Mutating a nanobody against a bacterial DUF5615 domain-containing protein

The target, a bacterial DUF5615 domain-containing protein: MASVGHDVVWAGDWPEDPGDEIILARAYDDRGILVTLDKDFGELAVFRGSPHCGILRLVDFRASQQAAVCVQVLRKHADELAAGAIITAEPGILRIRNPHHPPS

The starting nanobody, numbered sequentially rather than by an antibody scheme: EVQLLESGGGLVQAGDSLRLSCAASGRLFSSSAMGWFRQAPGKEREFVAAITSKGGSTYYADSVKGRFTISRDNAKNTVYLQMNSLKPEDTAIYYCAAAEYWIKRFAGSVEAYQYWGQGTQVTVSS

Structure prediction before any mutation:
């Protein structure tokens, strides 16, 4: 079941509204990879077992860099994200937290 | 290889309507968001409209809201831009673009789109 690319959901559109659990649920319903500027986004909700189709955190990039970085990470790591990985990107550093699943 | 080909440009008068088409080849179309950008002489390429691959959501630059409508026909691998109430300020080369990984936040950024057509000229005379 190789799917075509997922929609991407931007968490920053709700800075004071629904909280991480609701944003994660919306992205999951759409099978979308969630993108955020918040380095701590989703930590509690994921610890509590909330499902997701990938979280990409962009940390400490200038606004003019964010689109290019986001696309670069997605093109290289979309399969890992779709499998539930959480990736944190900072200038010069990429941290990947894979879900605890057996290898293929 | 992905190819995008725009058509439907031309010379029209202010107040007229025009519909642009963008035909996509390859496997890209069904999984991609599609966008329209335009570039007037001496200016940078600017965002016009985008449509997602799923859900049917559409997004527009403020300068075209209420006048332009983006739509897509997935059976024909084609995206359209219906342009109504055209103004001389709309004169530009219009480019079709495709994004494999589309993000609403970056819809107006050329860097979010990986594939581009060669453009079609729209000229609106006053």
């Amino acid at each position: 079941m190789a799917s075509v690319g997922h929609d991407v959901v931007w968490a920053g559109d709700w800075p004071e509204d629904p909280g991480d659990e609701i944003i994660l649920a919306r992205a999951y319903d759409d099978r979308g990879i969630l993108v955020t500027l918040d380095k701590d986004f989703g930590e509690l909700a994921v610890f509590r077992g909330s499902p997701h189709c990938g979280i990409l955190r962009l940390v400490d990039f200038r606004a003019s860099q964010q689109a290019a970085v986001c696309v670069q990470v997605l093109r290289k790591h979309a399969d890992e994200l779709a499998a539930g990985a959480i990736i944190t990107a900072e200038p010069g550093i990429l941290r990947i937290r894979n879900p605890h699943h057996p290898p293929s | 290889e992905v190819q995008l080909l725009e058509s439907g440009g031309g010379l029209v008068q202010a107040g007229d309507s025009l519909r642009l088409s963008c035909a996509a080849s390859g496997r890209l179309f069904s999984s991609s968001a599609m966008g329209w950008f335009r570039q007037a002489p001496g200016k940078e390429r600017e965002f016009v409209a985008a449509i997602t691959s799923k859900g049917g959501s559409t997004y527009y630059a403020d300068s075209v809201k209420g006048r332009f409508t983006i739509s897509r026909d997935n059976a024909k691998n084609t995206v359209y831009l219906q342009m109504n109430s055209l103004k001389p300020e709309d004169t530009a080369i219009y480019y079709c673009a495709a994004a494999e990984y589309w993000i609403k936040r970056f819809a107006g950024s050329v860097e979010a789109y990986q594939y581009w057509g060669q453009g079609t000229q729209v000229t609106v005379s006053s």

All structures and effects on binding come from computer prediction, not measurement.

The first candidate carried Y101F in the nanobody's CDR3 loop, and the bottom line was improved predicted binding. Tyr101 had rested against the target's helical Leu74, Arg75 and Ala78. Phe101 kept those contacts and added target His6 and Val8, while binder Ile103 traded target Trp10 for Leu74. Losing the hydroxyl probably suited the ring to this largely nonpolar patch. The candidate became the running best.

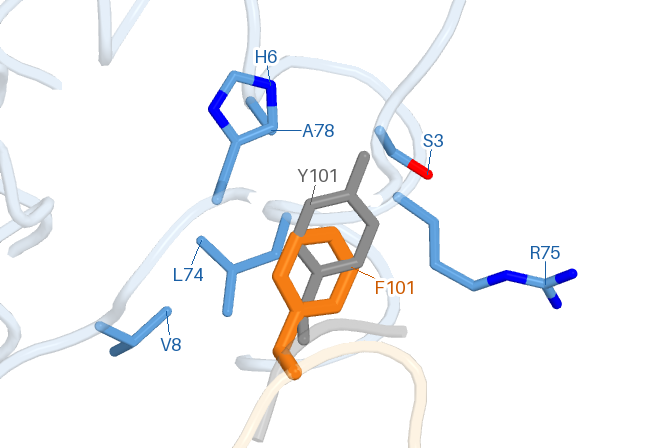
Y101F near target His6, Val8, Leu74, Arg75 and Ala78, with the old side chain gray, the new one orange and target residues blue. Dashes in these pictures mark polar contacts in a single prediction; the description keeps to bonds found in a majority of the models.

Next came S30A in CDR1, K54R in CDR2 and F106W in CDR3, which together appeared beneficial to modelled binding. Position 30 had no lasting target contact either way. Arg54 formed a salt bridge with target Asp7, where lysine had found no steady partner. Trp106 retained phenylalanine's contacts with target Leu58, Gln66, Ala67 and Cys70 and reached Val35 and Leu37, suggesting that the larger ring filled this hydrophobic site better. Credit could not be divided, and all three were carried forward.

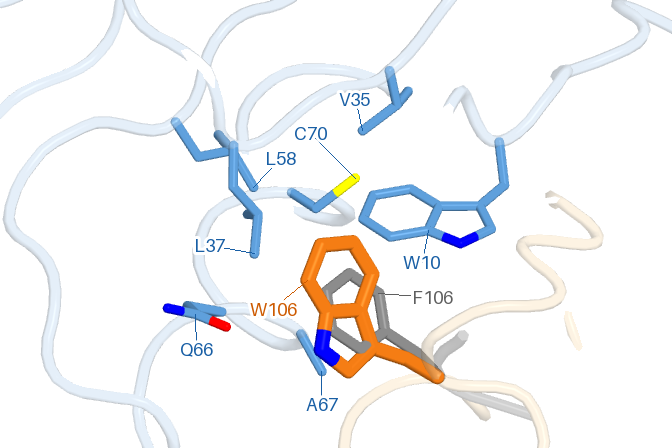
F106W among target Val35, Leu37, Leu58, Gln66, Ala67 and Cys70.

For R105W, W106Y and A112Y, all in CDR3, the predicted effect was strongly unfavorable. In the running best, Arg105 lay against target Trp10, Trp106 occupied the hydrophobic site, and Ala112 grazed target Val71. The candidate could not be placed reliably, leaving no new contacts to interpret. Added bulk or a smaller, more polar ring at 106 might have been responsible.

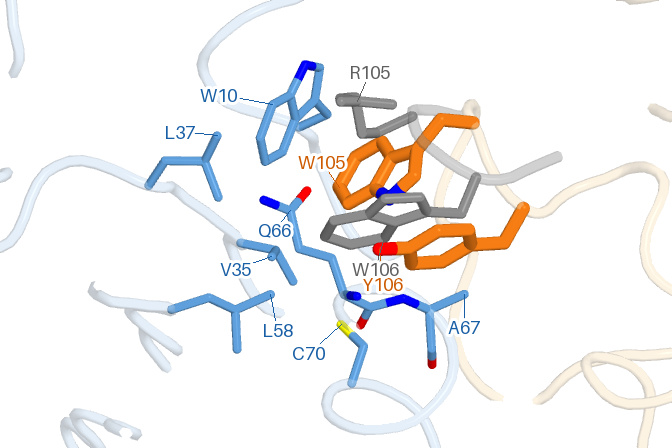
W106Y and R105W with target Trp10, Val35, Leu37 and Leu58.

The bottom line on R105N with A112V was much poorer predicted binding, again without a dependable bound structure. Asparagine is short and neutral, so it may have lost the contact that the long, positive Arg105 made with target Trp10. Valine's branching near target Val71 could also have contributed.

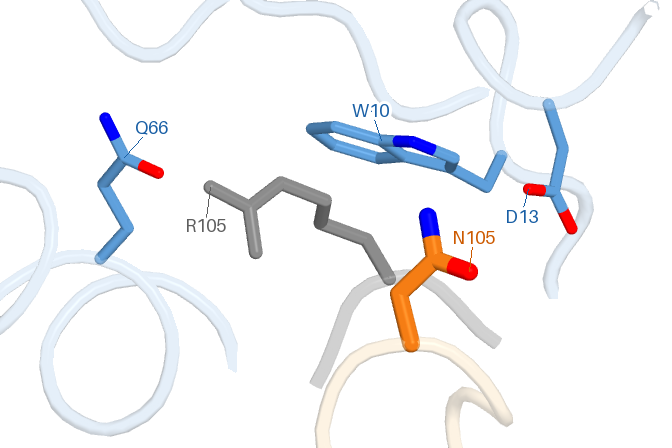
R105N near target Trp10, Asp13 and Gln66.

The combination of I103Y, R105K and W106E appeared highly detrimental to modelled binding, and its position on the target was uncertain. Ile103 had touched target Leu74, and Arg105 target Trp10. Lysine preserved the charge at 105, but glutamate replaced a large ring with a carboxylate facing target Val35, Leu37 and Leu58. Burying charge is costly, making W106E a plausible but unproven culprit.

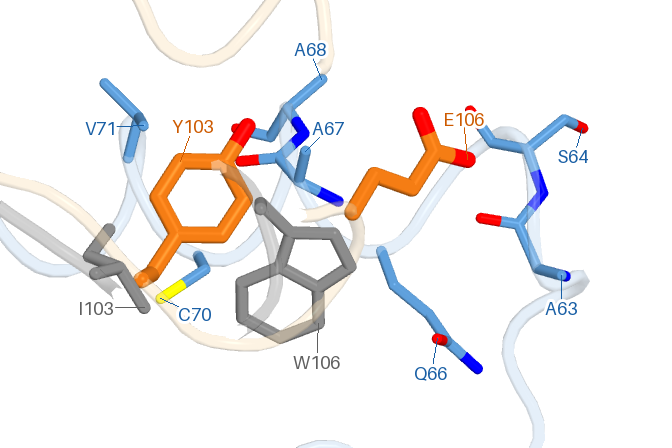
W106E and I103Y laid onto the earlier design's pose, near target Gln66, Ala67, Cys70 and Val71.

With F101P and R105Q, the computed effect was very unfavorable, and no trustworthy pose emerged. Proline removed the ring that had spanned target Val8, Leu74 and Ala78, and it also constrains the backbone. Glutamine removed the positive charge beside target Trp10. Either could have mattered.

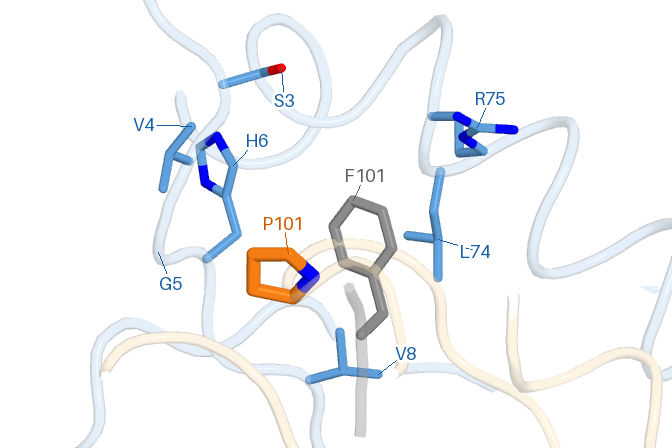
F101P laid onto the earlier design's pose, near target His6, Val8, Leu74 and Arg75.

For S31M in CDR1 with R105K, the bottom line was improved predicted binding. Ser31 had brushed target Val4 and Gly5, whereas Met31 brushed Ala2, and binder Leu28 lost its contact with target Val4. Lys105 lay against target Trp10 as arginine had, consistent with a long, positive side chain suiting that aromatic ring. These small shifts did not explain the gain. Both mutations joined the running best.

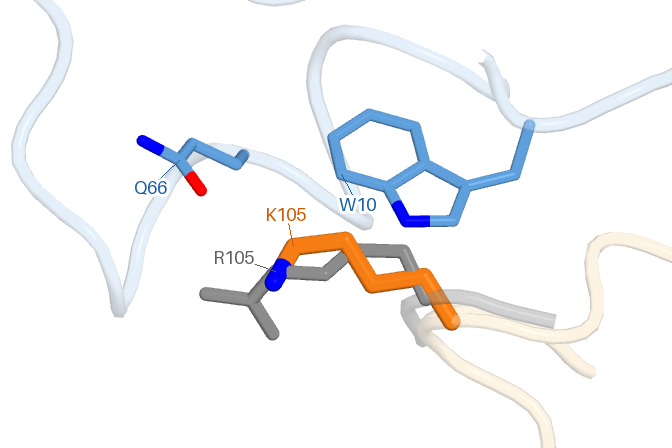
R105K beside target Trp10 and Gln66.

F101Y and W106F, which restored two starting residues, appeared strongly detrimental to predicted binding. Tyr101 gained a hydrogen bond to the backbone of target Leu74 but lost phenylalanine's contact with target Ser3. Phe106 no longer reached target Val35. The result agreed with the earlier preference for phenylalanine at 101, and showed that an added hydrogen bond need not mean a better design.

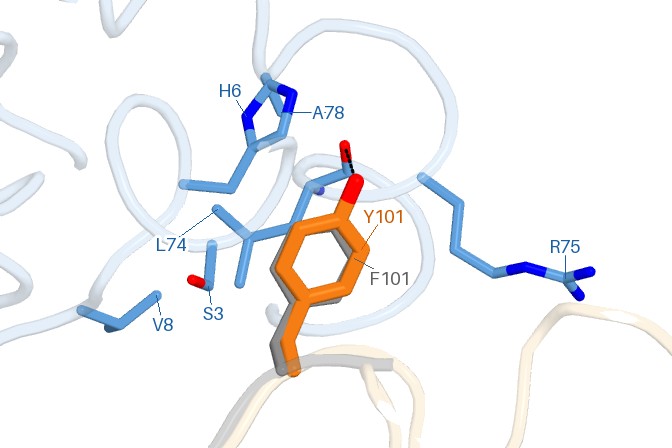
F101Y with target Ser3, Val8, Leu74, Arg75 and Ala78.

The modelled effect of S109Y and E111K in CDR3 was sharply unfavorable. Tyr109 pressed against target Ala67, which serine had only skimmed. Lys111 kept glutamate's contact with target Ala68, and binder Ile103 picked up target Cys70. The contacts did not account for the decline, although the charge reversal or the extra bulk might have.

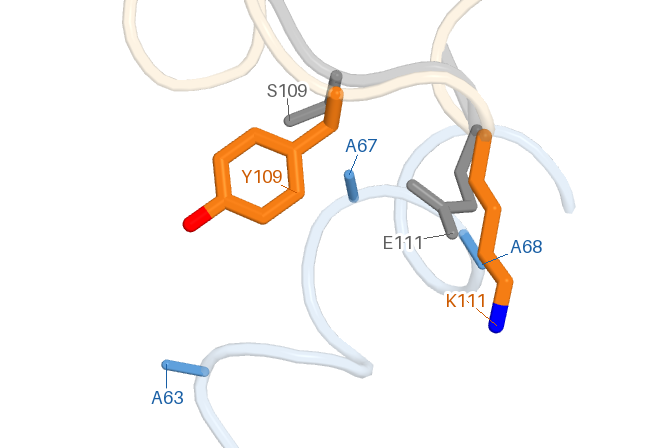
E111K and S109Y near target Ala63, Ala67 and Ala68.

The bottom line on F101M, K105Y and Q114M was far poorer computed binding, with no reliable placement. Flexible methionine replaced the flat ring beside target Leu74, and tyrosine removed the charge beside target Trp10. The polar Gln114, in CDR3 against target Val71 and Arg75, became nonpolar. Their effects could not be separated.

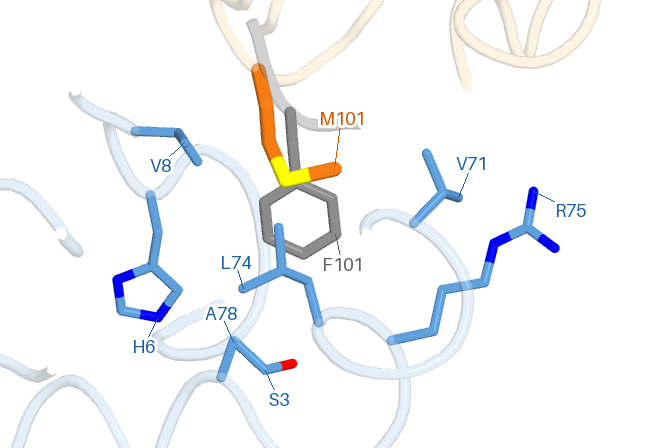
F101M near target Val8, Leu74, Arg75 and Ala78.

On its own, Q114E appeared strongly detrimental to predicted binding. Glu114 still touched target Val71 and Arg75, but binder Glu100 lost its salt bridge to Arg75. New contacts from binder Met31 to target Val4 and binder Ile103 to target Cys70 did not compensate. An acid near an arginine can look attractive, yet here a second negative charge may have disrupted the existing pair.

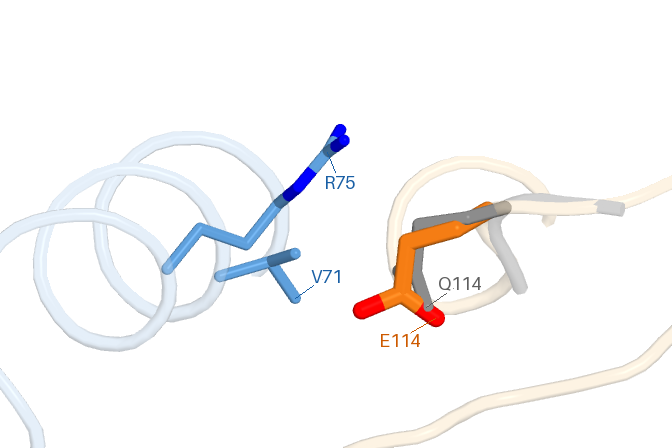
Q114E beside target Val71 and Arg75.

When K104T in CDR3 accompanied Q114E, the predicted effect was very unfavorable, and the bound arrangement became uncertain. Lys104 had formed a salt bridge with target Asp13, which threonine cannot do. Because Q114E had already fared badly alone, the cost of losing that bridge remained unknown.

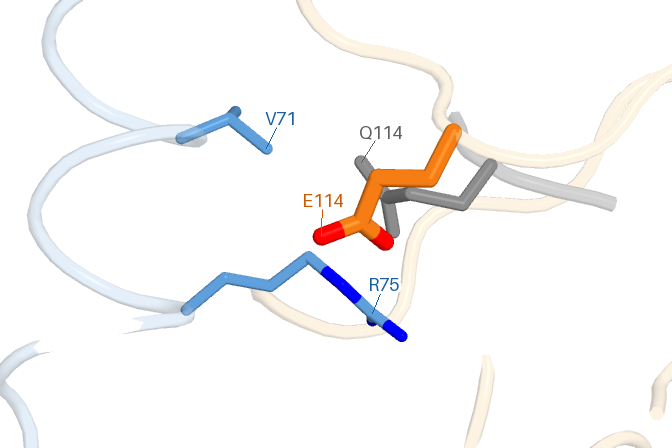
Q114E with target Val71 and Arg75.

For E100R with F101Y, the bottom line was much poorer modelled binding and no credible pose. Glu100, in CDR3, had touched target Ala2, hydrogen-bonded to the backbone of target Ser3 and paired with target Arg75. Arginine would probably repel that last partner, while Tyr101 brought back the less favored hydroxyl.

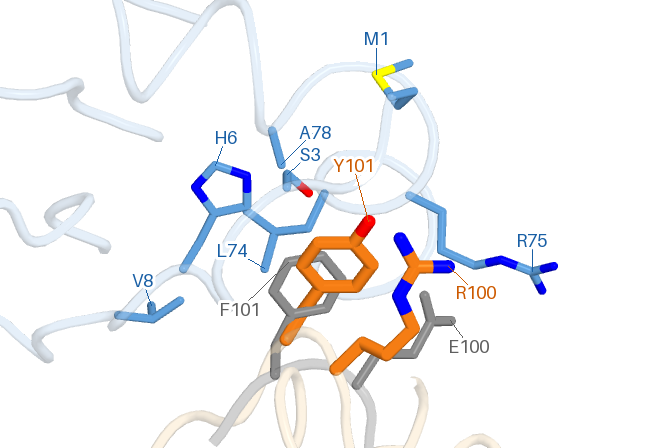
F101Y and E100R near target Ser3, Val8, Leu74 and Arg75.

A30I, E100L and W102L together appeared highly detrimental to computed binding, and the model could not settle on a complex. Ala30 and the CDR3 residue Trp102 had only grazed target Val4 and Val8, respectively. Losing Glu100's salt bridge and hydrogen bond was the most obvious explanation, though Trp102 might also have supported the loop's shape.

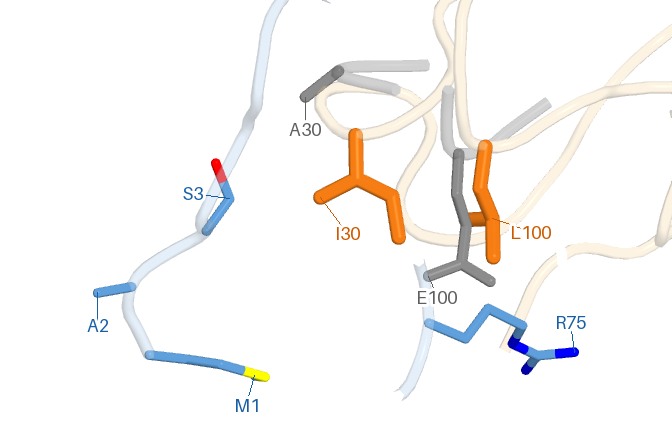
E100L and A30I near target Met1, Ala2, Ser3 and Arg75.

The predicted effect of E100D, F101S and I103V was strongly unfavorable, with no dependable structure to inspect. Each mutation shortened a side chain. Aspartate kept the charge but may not have reached target Arg75, while serine and valine offered less nonpolar surface to target Val8 and Leu74.

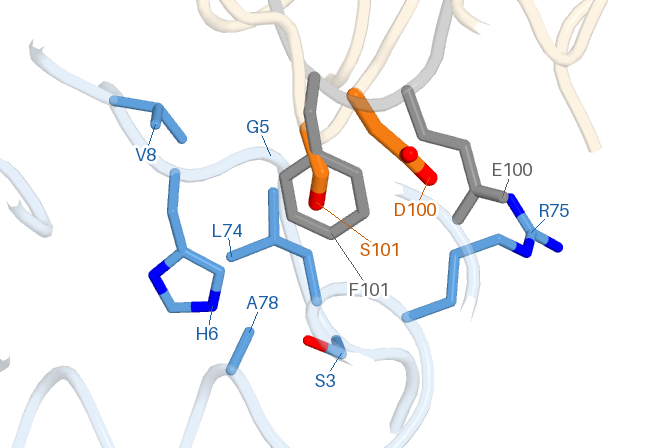
F101S and E100D near target Ser3, Val8, Leu74 and Arg75.

The bottom line on S32R, F101T and K104L was far poorer predicted binding, without a convincing placement. A long, charged residue replaced CDR1's small Ser32, which had skimmed target His6. Threonine removed the ring at 101, and leucine could not form a salt bridge with target Asp13. Any of these could have contributed.

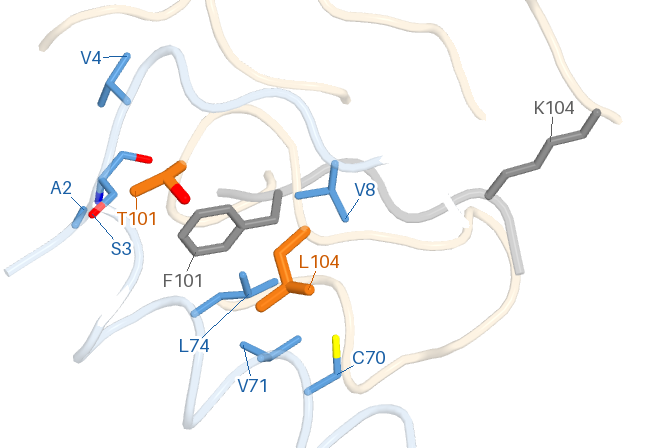
F101T and K104L laid onto the earlier design's pose, near target Ser3, Val8, Val71 and Leu74.

A112L appeared inconsequential for modelled binding. Like alanine, leucine only grazed target Val71, and binder Lys104 lost its close packing with target Asp13. Position 112 seemed to sit at the interface's edge, where the extra bulk gained little. The running best was unchanged.

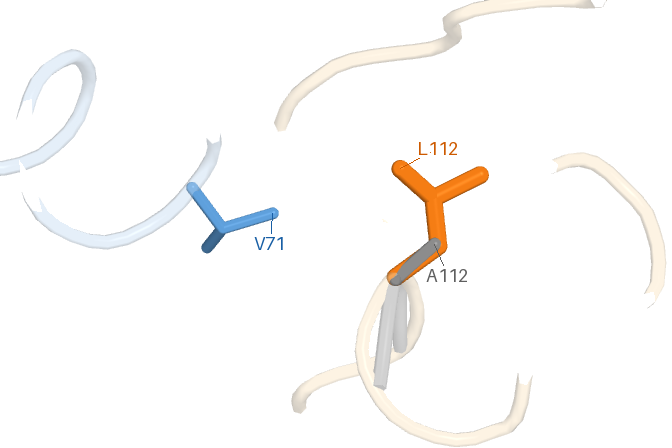
A112L beside target Val71.

The best design overall carried S30A, S31M, K54R, Y101F, R105K and F106W. It was predicted to bind far better than the start, with moderate confidence in its interface.

Its sequence: EVQLLESGGGLVQAGDSLRLSCAASGRLFAMSAMGWFRQAPGKEREFVAAITSRGGSTYYADSVKGRFTISRDNAKNTVYLQMNSLKPEDTAIYYCAAAEFWIKKWAGSVEAYQYWGQGTQVTVSS

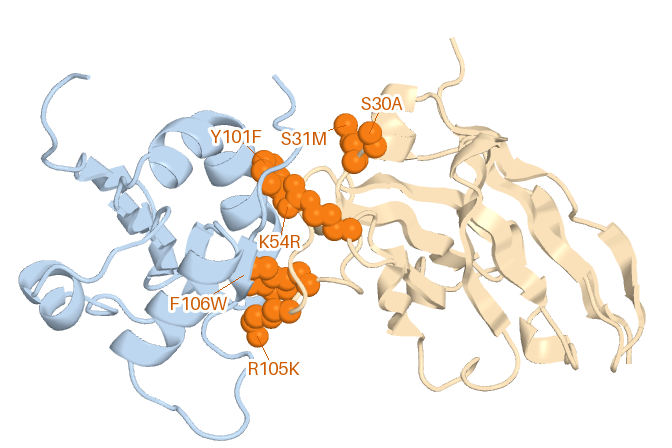
The whole final complex, with the target pale blue, the binder pale orange and side chains that differ from the start as orange spheres.

The predictions favored a binder whose CDR3 covered two largely nonpolar patches. One took phenylalanine at 101, helped by Ile103, against target Val8, Leu74 and Ala78. The other took tryptophan at 106 against target Val35, Leu58 and Cys70. Around them, the favored design paired opposite charges: binder Glu100 with target Arg75, binder Lys104 with target Asp13, and binder Arg54 with target Asp7. It also kept a long, positive residue at 105 against target Trp10, Glu111 beside target Ala68, and neutral Gln114 beside target Val71 and Arg75.

The clearest things to avoid, according to the predictions, were a hydroxyl on the ring at 101 and an acid at 114. Candidates that removed the ring at 101, replaced Trp106, or changed Glu100 or the positive charges at 104 and 105 also fared badly, but those mutations always came with others, so their individual costs remained uncertain.